Scientist: The target is a DUF6504 family protein from Rhodobacterales: MPRPLLLWRPEPVTAPDTPRPPRTFRWRGRDWQASAQTGPERIAPEWWLDDPDWRSGPRDYWRVDTDRGERLWLFYAHGGATSSGWFCQGSFA

The starting design is a 68-residue minibinder: HLRRLRRVLRRLERYRDRGLSRREAEELMEEFHRYLSRVMNMDSEEAFRQAIRMFHKFMYLIRKYLKQ

Co-folded model of the target and the binder:
């Protein structure tokens, strides 16, 4: 069984650059298929304006259930000083 | 489990003045990760939303209190 994983530094996810959560995406060299999505929860960088990890602007967090029975914690970064895109913050069993 | 996450945040306040060692930070991060994983496996949208907010507050405080 896969271990729960919390990524203190998020990893990029290959998916269309749009705020809608992807139904299919690539992460860690594997293809994934979402079966359900819960969200979004938007987190603004207000508390951590000087935190370099948050220079990507607001993040829309989603819990994504996969067809393999895993739950992924993905977010869409809206961009700010950096590029927009999808990232994975962790996986949970 | 949300209460356990909140308790970890509260304990972090003990380090405001004296700071965190790396070992202390790692122990707190490991404990927080355990409780967060349980919350993320619940079928509660509200628990998911609160866990995300607590994770970000936790990360902010860890970085702020760490002695580097």
């Amino acid at each position: 069984m896969p271990r729960p994983l919390l990524l203190w530094r998020p990893e990029p996810v290959t998916a269309p650059d749009t705020p809608r959560p992807p139904r299919t995406f690539r992460w860690r060299g594997r293809d994934w298929q979402a079966s359900a999505q819960t969200g979004p929860e938007r987190i603004a960088p207000e508390w951590w304006l000087d935190d370099p990890d948050w220079r990507s602007g607001p993040r829309d967090y989603w819990r994504v259930d996969t067809d393999r029975g895993e739950r992924l914690w993905l977010f869409y970064a809206h961009g700010g000083a950096t590029s927009s895109g999808w990232f994975c913050q962790g996986s949970f069993a | 489990h949300l209460r356990r996450l909140r308790r970890v945040l509260r304990r972090l306040e003990r380090y405001r003045d004296r700071g965190l060692s790396r070992r202390e930070a790692e122990e707190l991060m490991e404990e927080f990760h355990r409780y967060l994983s349980r919350v993320m496996n619940m079928d509660s949208e509200e628990a998911f939303r609160q866990a995300i907010r607590m994770f970000h507050k936790f990360m902010y405080l860890i970085r702020k209190y760490l002695k580097q």

Where do they meet?

Colleague: The binder's second and third helices cover a largely hydrophobic patch that includes the target's Leu6, Trp8, Tyr61, Trp73 and Phe92. Nearby, the target offers charged partners such as Glu41, Arg63 and Arg71. All structures and outcomes here are computer predictions, and none has been confirmed by experiment.

Scientist: The first round changes the binder's Met42 to His. What happens?

Colleague: Met42, in the loop between those helices, makes backbone hydrogen bonds to the target's Arg63 and Arg71. Predicted binding is unchanged. His only grazes Arg71, while the binder's His33 and Phe48 gain contacts that may compensate.

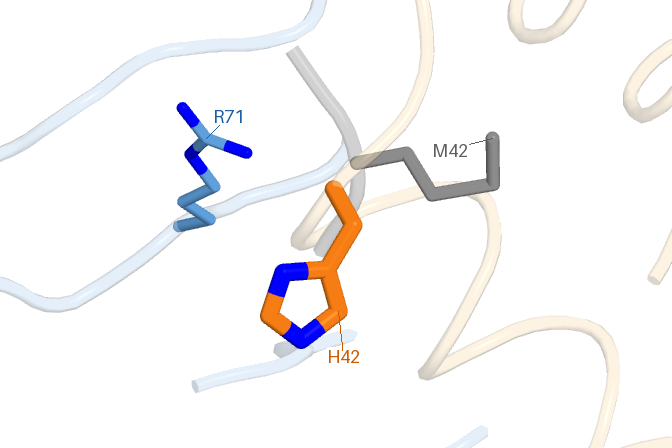
Met42 to His beside Arg71, with the old side chain gray, the new one orange and target residues blue. The close-ups each come from a single predicted structure, whose polar contacts are dashed; only those that persist from model to model count as bonds in the text.

Scientist: And the binder's Arg53 to His?

Colleague: Arg53, on the third helix, forms a salt bridge with the target's Glu41. Predicted affinity holds steady. His hydrogen-bonds to Glu41 and touches the target's Ile43, apparently an adequate substitute.

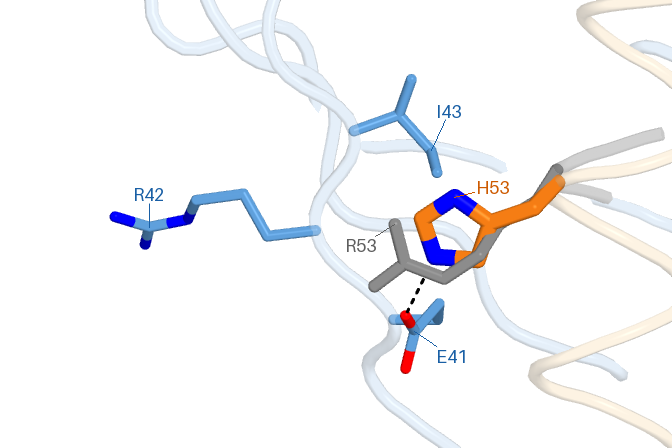
Arg53 to His, with the target's Glu41, Arg42 and Ile43.

Scientist: What about Phe55 to Tyr, on the same helix?

Colleague: Phe55 rests against the target's Leu6, Trp8, Trp73 and Gln89. The replacement is predicted to impair binding. Tyr gains a hydrogen bond to Gln89 but loses Trp8, and the salt bridge from the binder's Arg63 to the target's Asp51 disappears. Accommodating a hydroxyl probably disturbs the hydrophobic fit.

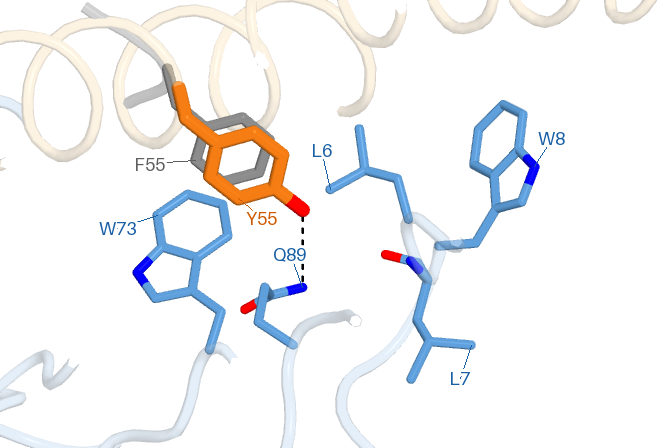
Phe55 to Tyr, with target residues including Leu6, Trp8, Trp73 and Gln89.

Scientist: How does the binder's His33 to Ser fare?

Colleague: His33, on the second helix, lies against the target's Leu5 and Leu6. The two designs are level by the score. Ser keeps Leu6 and trades Leu5 for Pro4, so the ring seems dispensable.

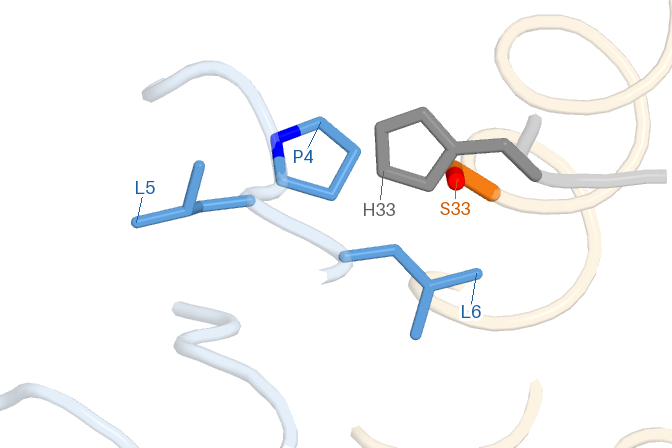
His33 to Ser, with the target's Pro4, Leu5 and Leu6.

Scientist: One turn along, what does Ser37 to Ala do?

Colleague: Ser37 touches the target's Phe92. Predicted binding stays about the same. Ala preserves that contact, suggesting the hydroxyl contributes little.

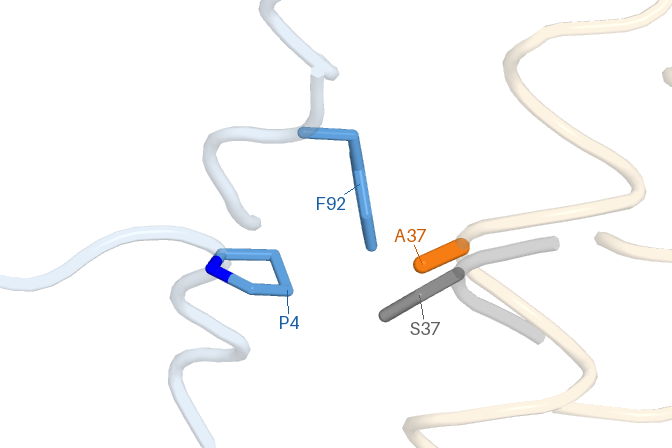
Ser37 to Ala, with the target's Pro4 and Phe92.

Scientist: What comes of Met42 to Thr in the binder's loop?

Colleague: Met42 holds the target's Arg63 and Arg71 through its backbone. Predicted affinity neither rises nor falls. Thr retains those hydrogen bonds, which need no particular side-chain group.

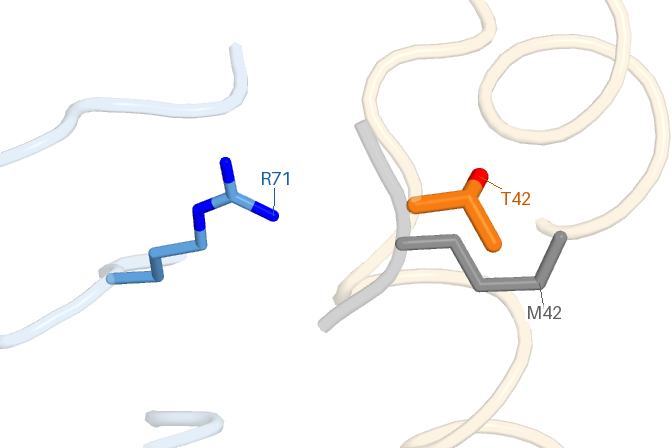
Met42 to Thr, beside the target's Arg71.

Scientist: And the binder's His33 to Trp?

Colleague: His33 still contacts the target's Leu5 and Leu6. The variant performs comparably in silico. Trp also reaches Pro4, Trp73, Ser91 and Phe92, but the binder's Leu36 loses Leu6 and Phe92. The larger ring may simply take over its neighbour's packing.

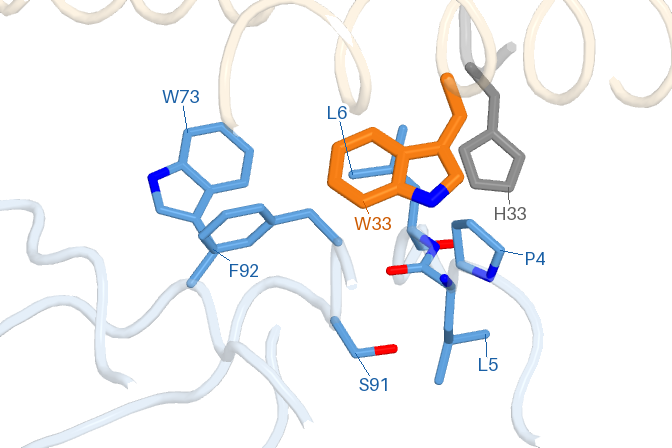
His33 to Trp, with target residues including Leu5, Leu6, Trp73 and Phe92.

Scientist: What happens with Ile52 to Thr, on the binder's third helix?

Colleague: Ile52 sits among the target's Glu41, Ile43, Tyr61 and Trp73. Predicted affinity rises, and this becomes the best design so far. Thr keeps the same partners, while the binder's Phe48 gains contact with Glu41. A smaller, partly polar side chain may suit this mix of charged and hydrophobic neighbours, though the contacts don't settle it.

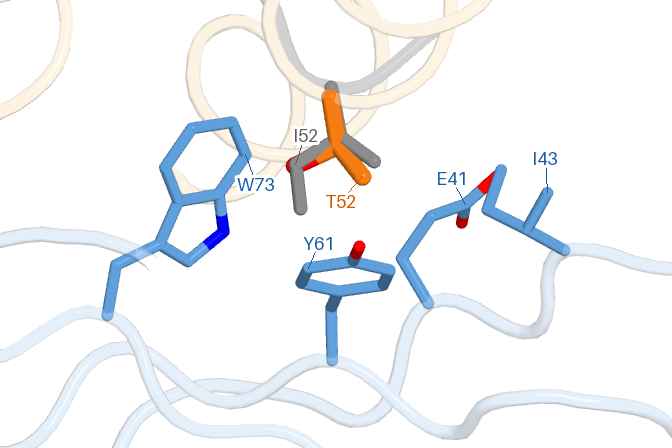
Ile52 to Thr, with the target's Glu41, Ile43, Tyr61 and Trp73.

Scientist: With Thr52 carried forward, how does the binder's Phe48 to Ile compare?

Colleague: Phe48, also on the third helix, spans the target's Thr38, Glu41, Tyr61, Trp62 and Arg63. Predicted binding is essentially unchanged. Ile keeps only Glu41 and Arg63, and backbone hydrogen bonds around the binder's loop are lost. New contacts elsewhere, including the binder's Ala25 with the target's Trp8, may offset that.

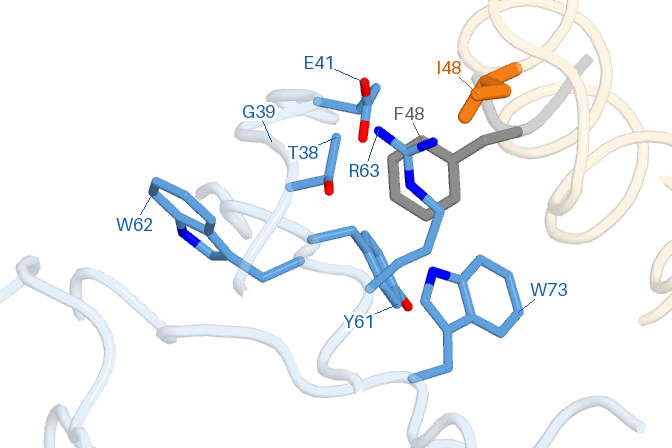
Phe48 to Ile, with target residues including Thr38, Glu41, Tyr61, Trp62 and Arg63.

Scientist: What about the binder's Met42 to Glu?

Colleague: Met42's backbone again bonds to the target's Arg63 and Arg71. The replacement ties with the best design so far by the score. Glu keeps those bonds but forms no salt bridge with either arginine. With His and Thr also tolerated, side-chain identity seems to matter little here.

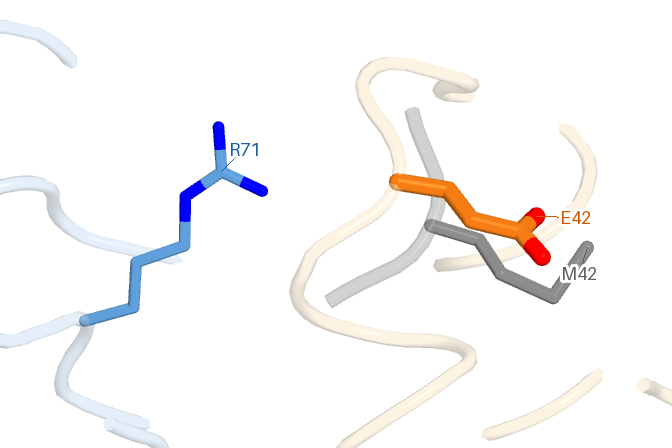
Met42 to Glu, beside the target's Arg71.

Scientist: And Leu36 to Phe, on the binder's second helix?

Colleague: Leu36 nestles against the target's Leu6, Trp73 and Phe92. This variant outperforms in silico and becomes the best design so far. Phe has the same partners, and its broad ring probably fills the aromatic surroundings more fully. The binder's His33 also gains a hydrogen bond to the target's Leu6 backbone, and its Met40 regains packing against the target's Arg63.

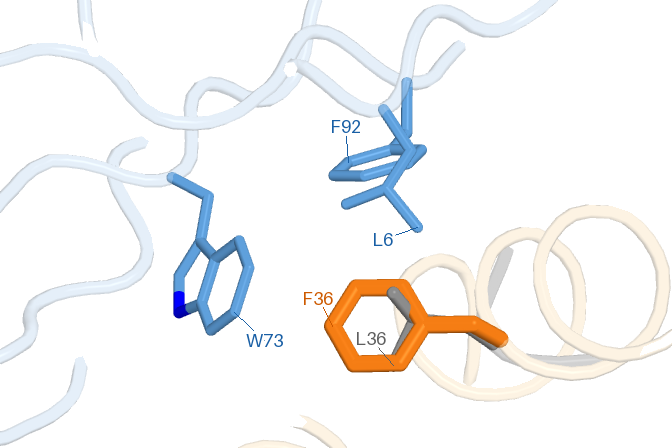
Leu36 to Phe, with the target's Leu6, Trp73 and Phe92.

Scientist: Keeping Phe36 and Thr52, what does the binder's Met29 to Lys do?

Colleague: Met29, earlier on the second helix, leans on the target's Trp8. Predicted affinity stays put. Lys keeps the contact, presumably through the hydrocarbon part of its side chain.

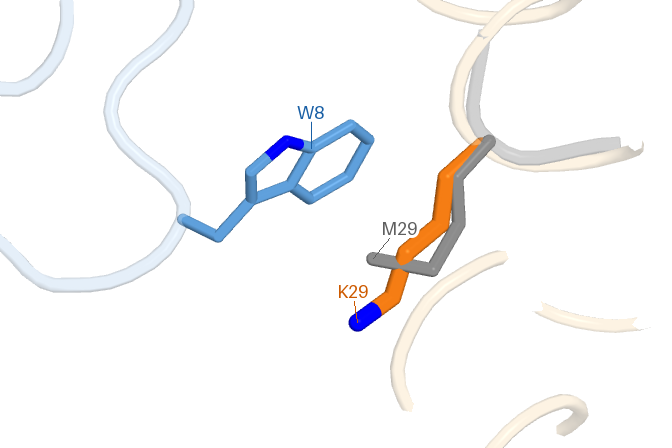
Met29 to Lys, beside the target's Trp8.

Scientist: How about Phe58 to Leu, on the binder's third helix?

Colleague: Phe58 also meets the target's Trp8. There is no appreciable change in predicted binding. Leu still touches Trp8, so an aromatic ring appears unnecessary here.

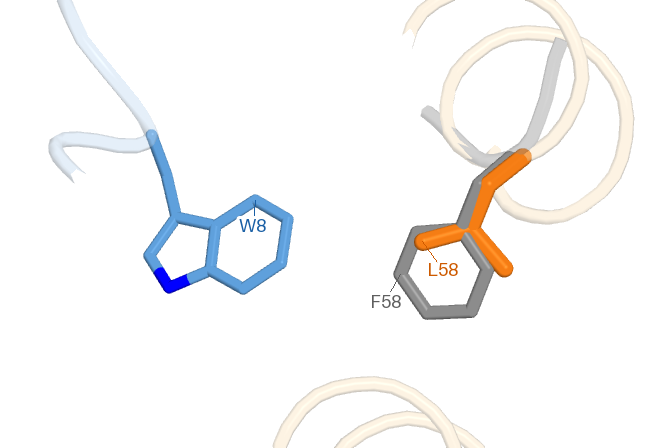
Phe58 to Leu, beside the target's Trp8.

Scientist: And the binder's Met29 to Trp?

Colleague: Met29's partner remains the target's Trp8. The result is neither superior nor inferior by the score. Trp adds the target's Leu6 and Leu7, and the binder's Ile62 reaches Trp8, but Phe55 and Phe58 lose it. The packing seems to be redistributed without net gain.

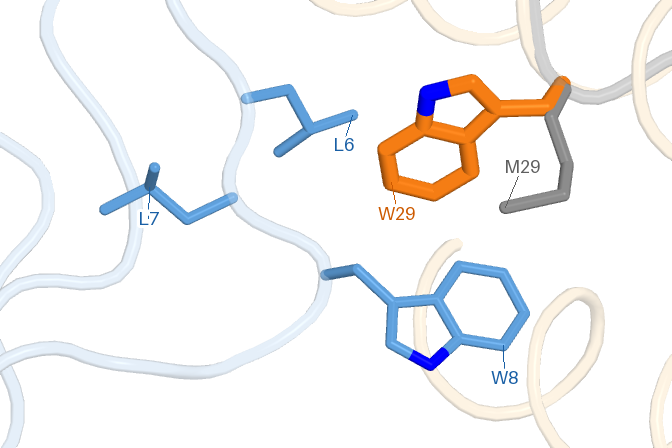
Met29 to Trp, with the target's Leu6, Leu7 and Trp8.

Scientist: What happens with the binder's Phe48 to Ala?

Colleague: Phe48 covers the target's Thr38, Glu41, Tyr61, Trp62 and Arg63. Predicted affinity falls sharply. Ala touches only Arg63, and the binder's His33, Ser37 and Asn41 lose contacts too. Since Ile was tolerated, albeit before Phe36 arrived, the likely requirement is hydrophobic bulk, which a methyl group cannot supply.

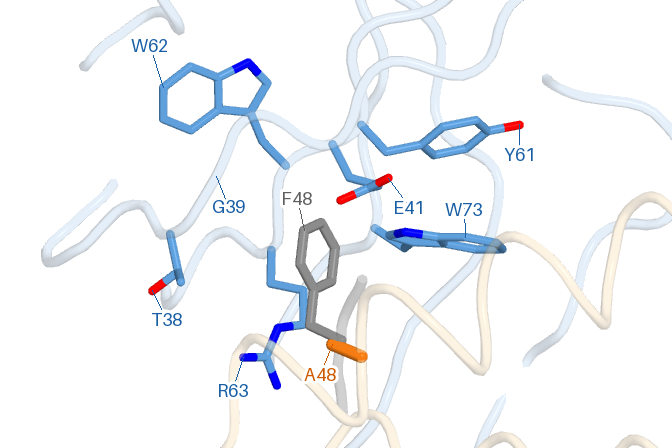
Phe48 to Ala, with target residues including Thr38, Glu41, Tyr61, Trp62 and Arg63.

Scientist: Next door, how does Arg49 to Asn fare?

Colleague: Arg49 lies along the target's Glu41, forms a salt bridge with it and hydrogen-bonds to the Pro40 backbone. Predicted binding is reduced. Asn still touches Glu41 but makes neither polar link, and the binder's Phe48 loses Glu41. Asn probably lacks the necessary reach and charge.

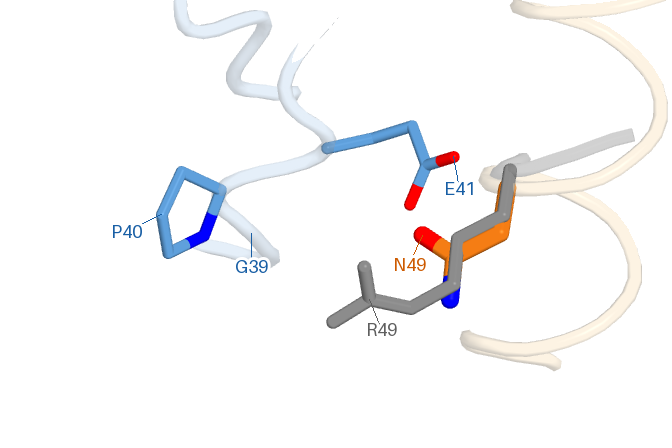
Arg49 to Asn, with the target's Gly39, Pro40 and Glu41.

Scientist: And the binder's Ser37 to Asp?

Colleague: Ser37 now touches the target's Pro4 and Phe92. The replacement is predicted to improve binding and is kept. Asp contacts only Phe92, while the binder's His33 and Phe36 switch from the target's Leu6 to Leu7, which Phe55 also picks up. Ala made no difference earlier, so the carboxylate may favor this rearrangement, but no direct charged contact explains the gain.

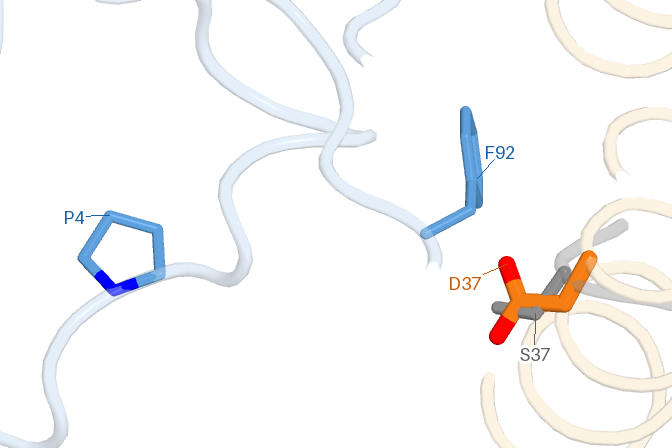
Ser37 to Asp, with the target's Pro4 and Phe92.

Scientist: Which design is best overall?

Colleague: The one combining Ile52 to Thr, Leu36 to Phe and Ser37 to Asp: HLRRLRRVLRRLERYRDRGLSRREAEELMEEFHRYFDRVMNMDSEEAFRQATRMFHKFMYLIRKYLKQ

It is far superior to the start by the score, and its interface is predicted with confidence. In this model, Thr52 also hydrogen-bonds to the target's Trp73.

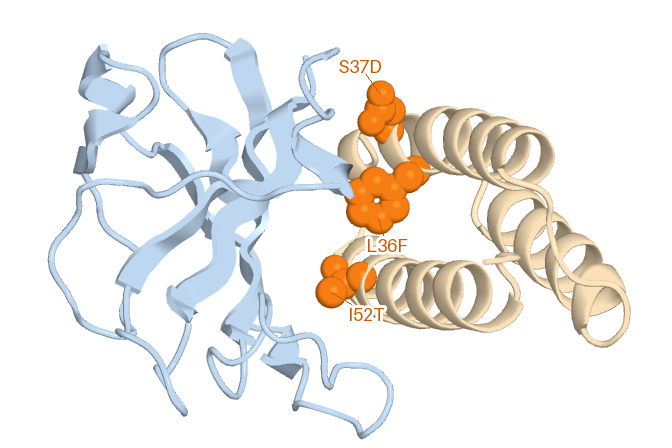
The final complex, with the target pale blue, the binder pale orange and side chains that differ from the start as orange spheres.

Scientist: So what does this target want from a binder?

Colleague: The predictions favor Phe at binder position 36 against the target's Trp73 and Phe92, Phe at 55 against Trp8 and Trp73, and a bulky hydrophobic residue at 48. Near the target's Glu41, they favor a small, partly polar Thr at 52 and a long, positive Arg at 49. Asp is preferred at 37, for uncertain reasons.

Binder positions 29, 33, 42, 53 and 58 tolerate the replacements tried, and extra bulk at 29 or 33 brings no predicted gain. The changes to avoid, by these predictions, are shrinking 48 to Ala, adding a hydroxyl to Phe55, and trading Arg49 for a short, neutral side chain.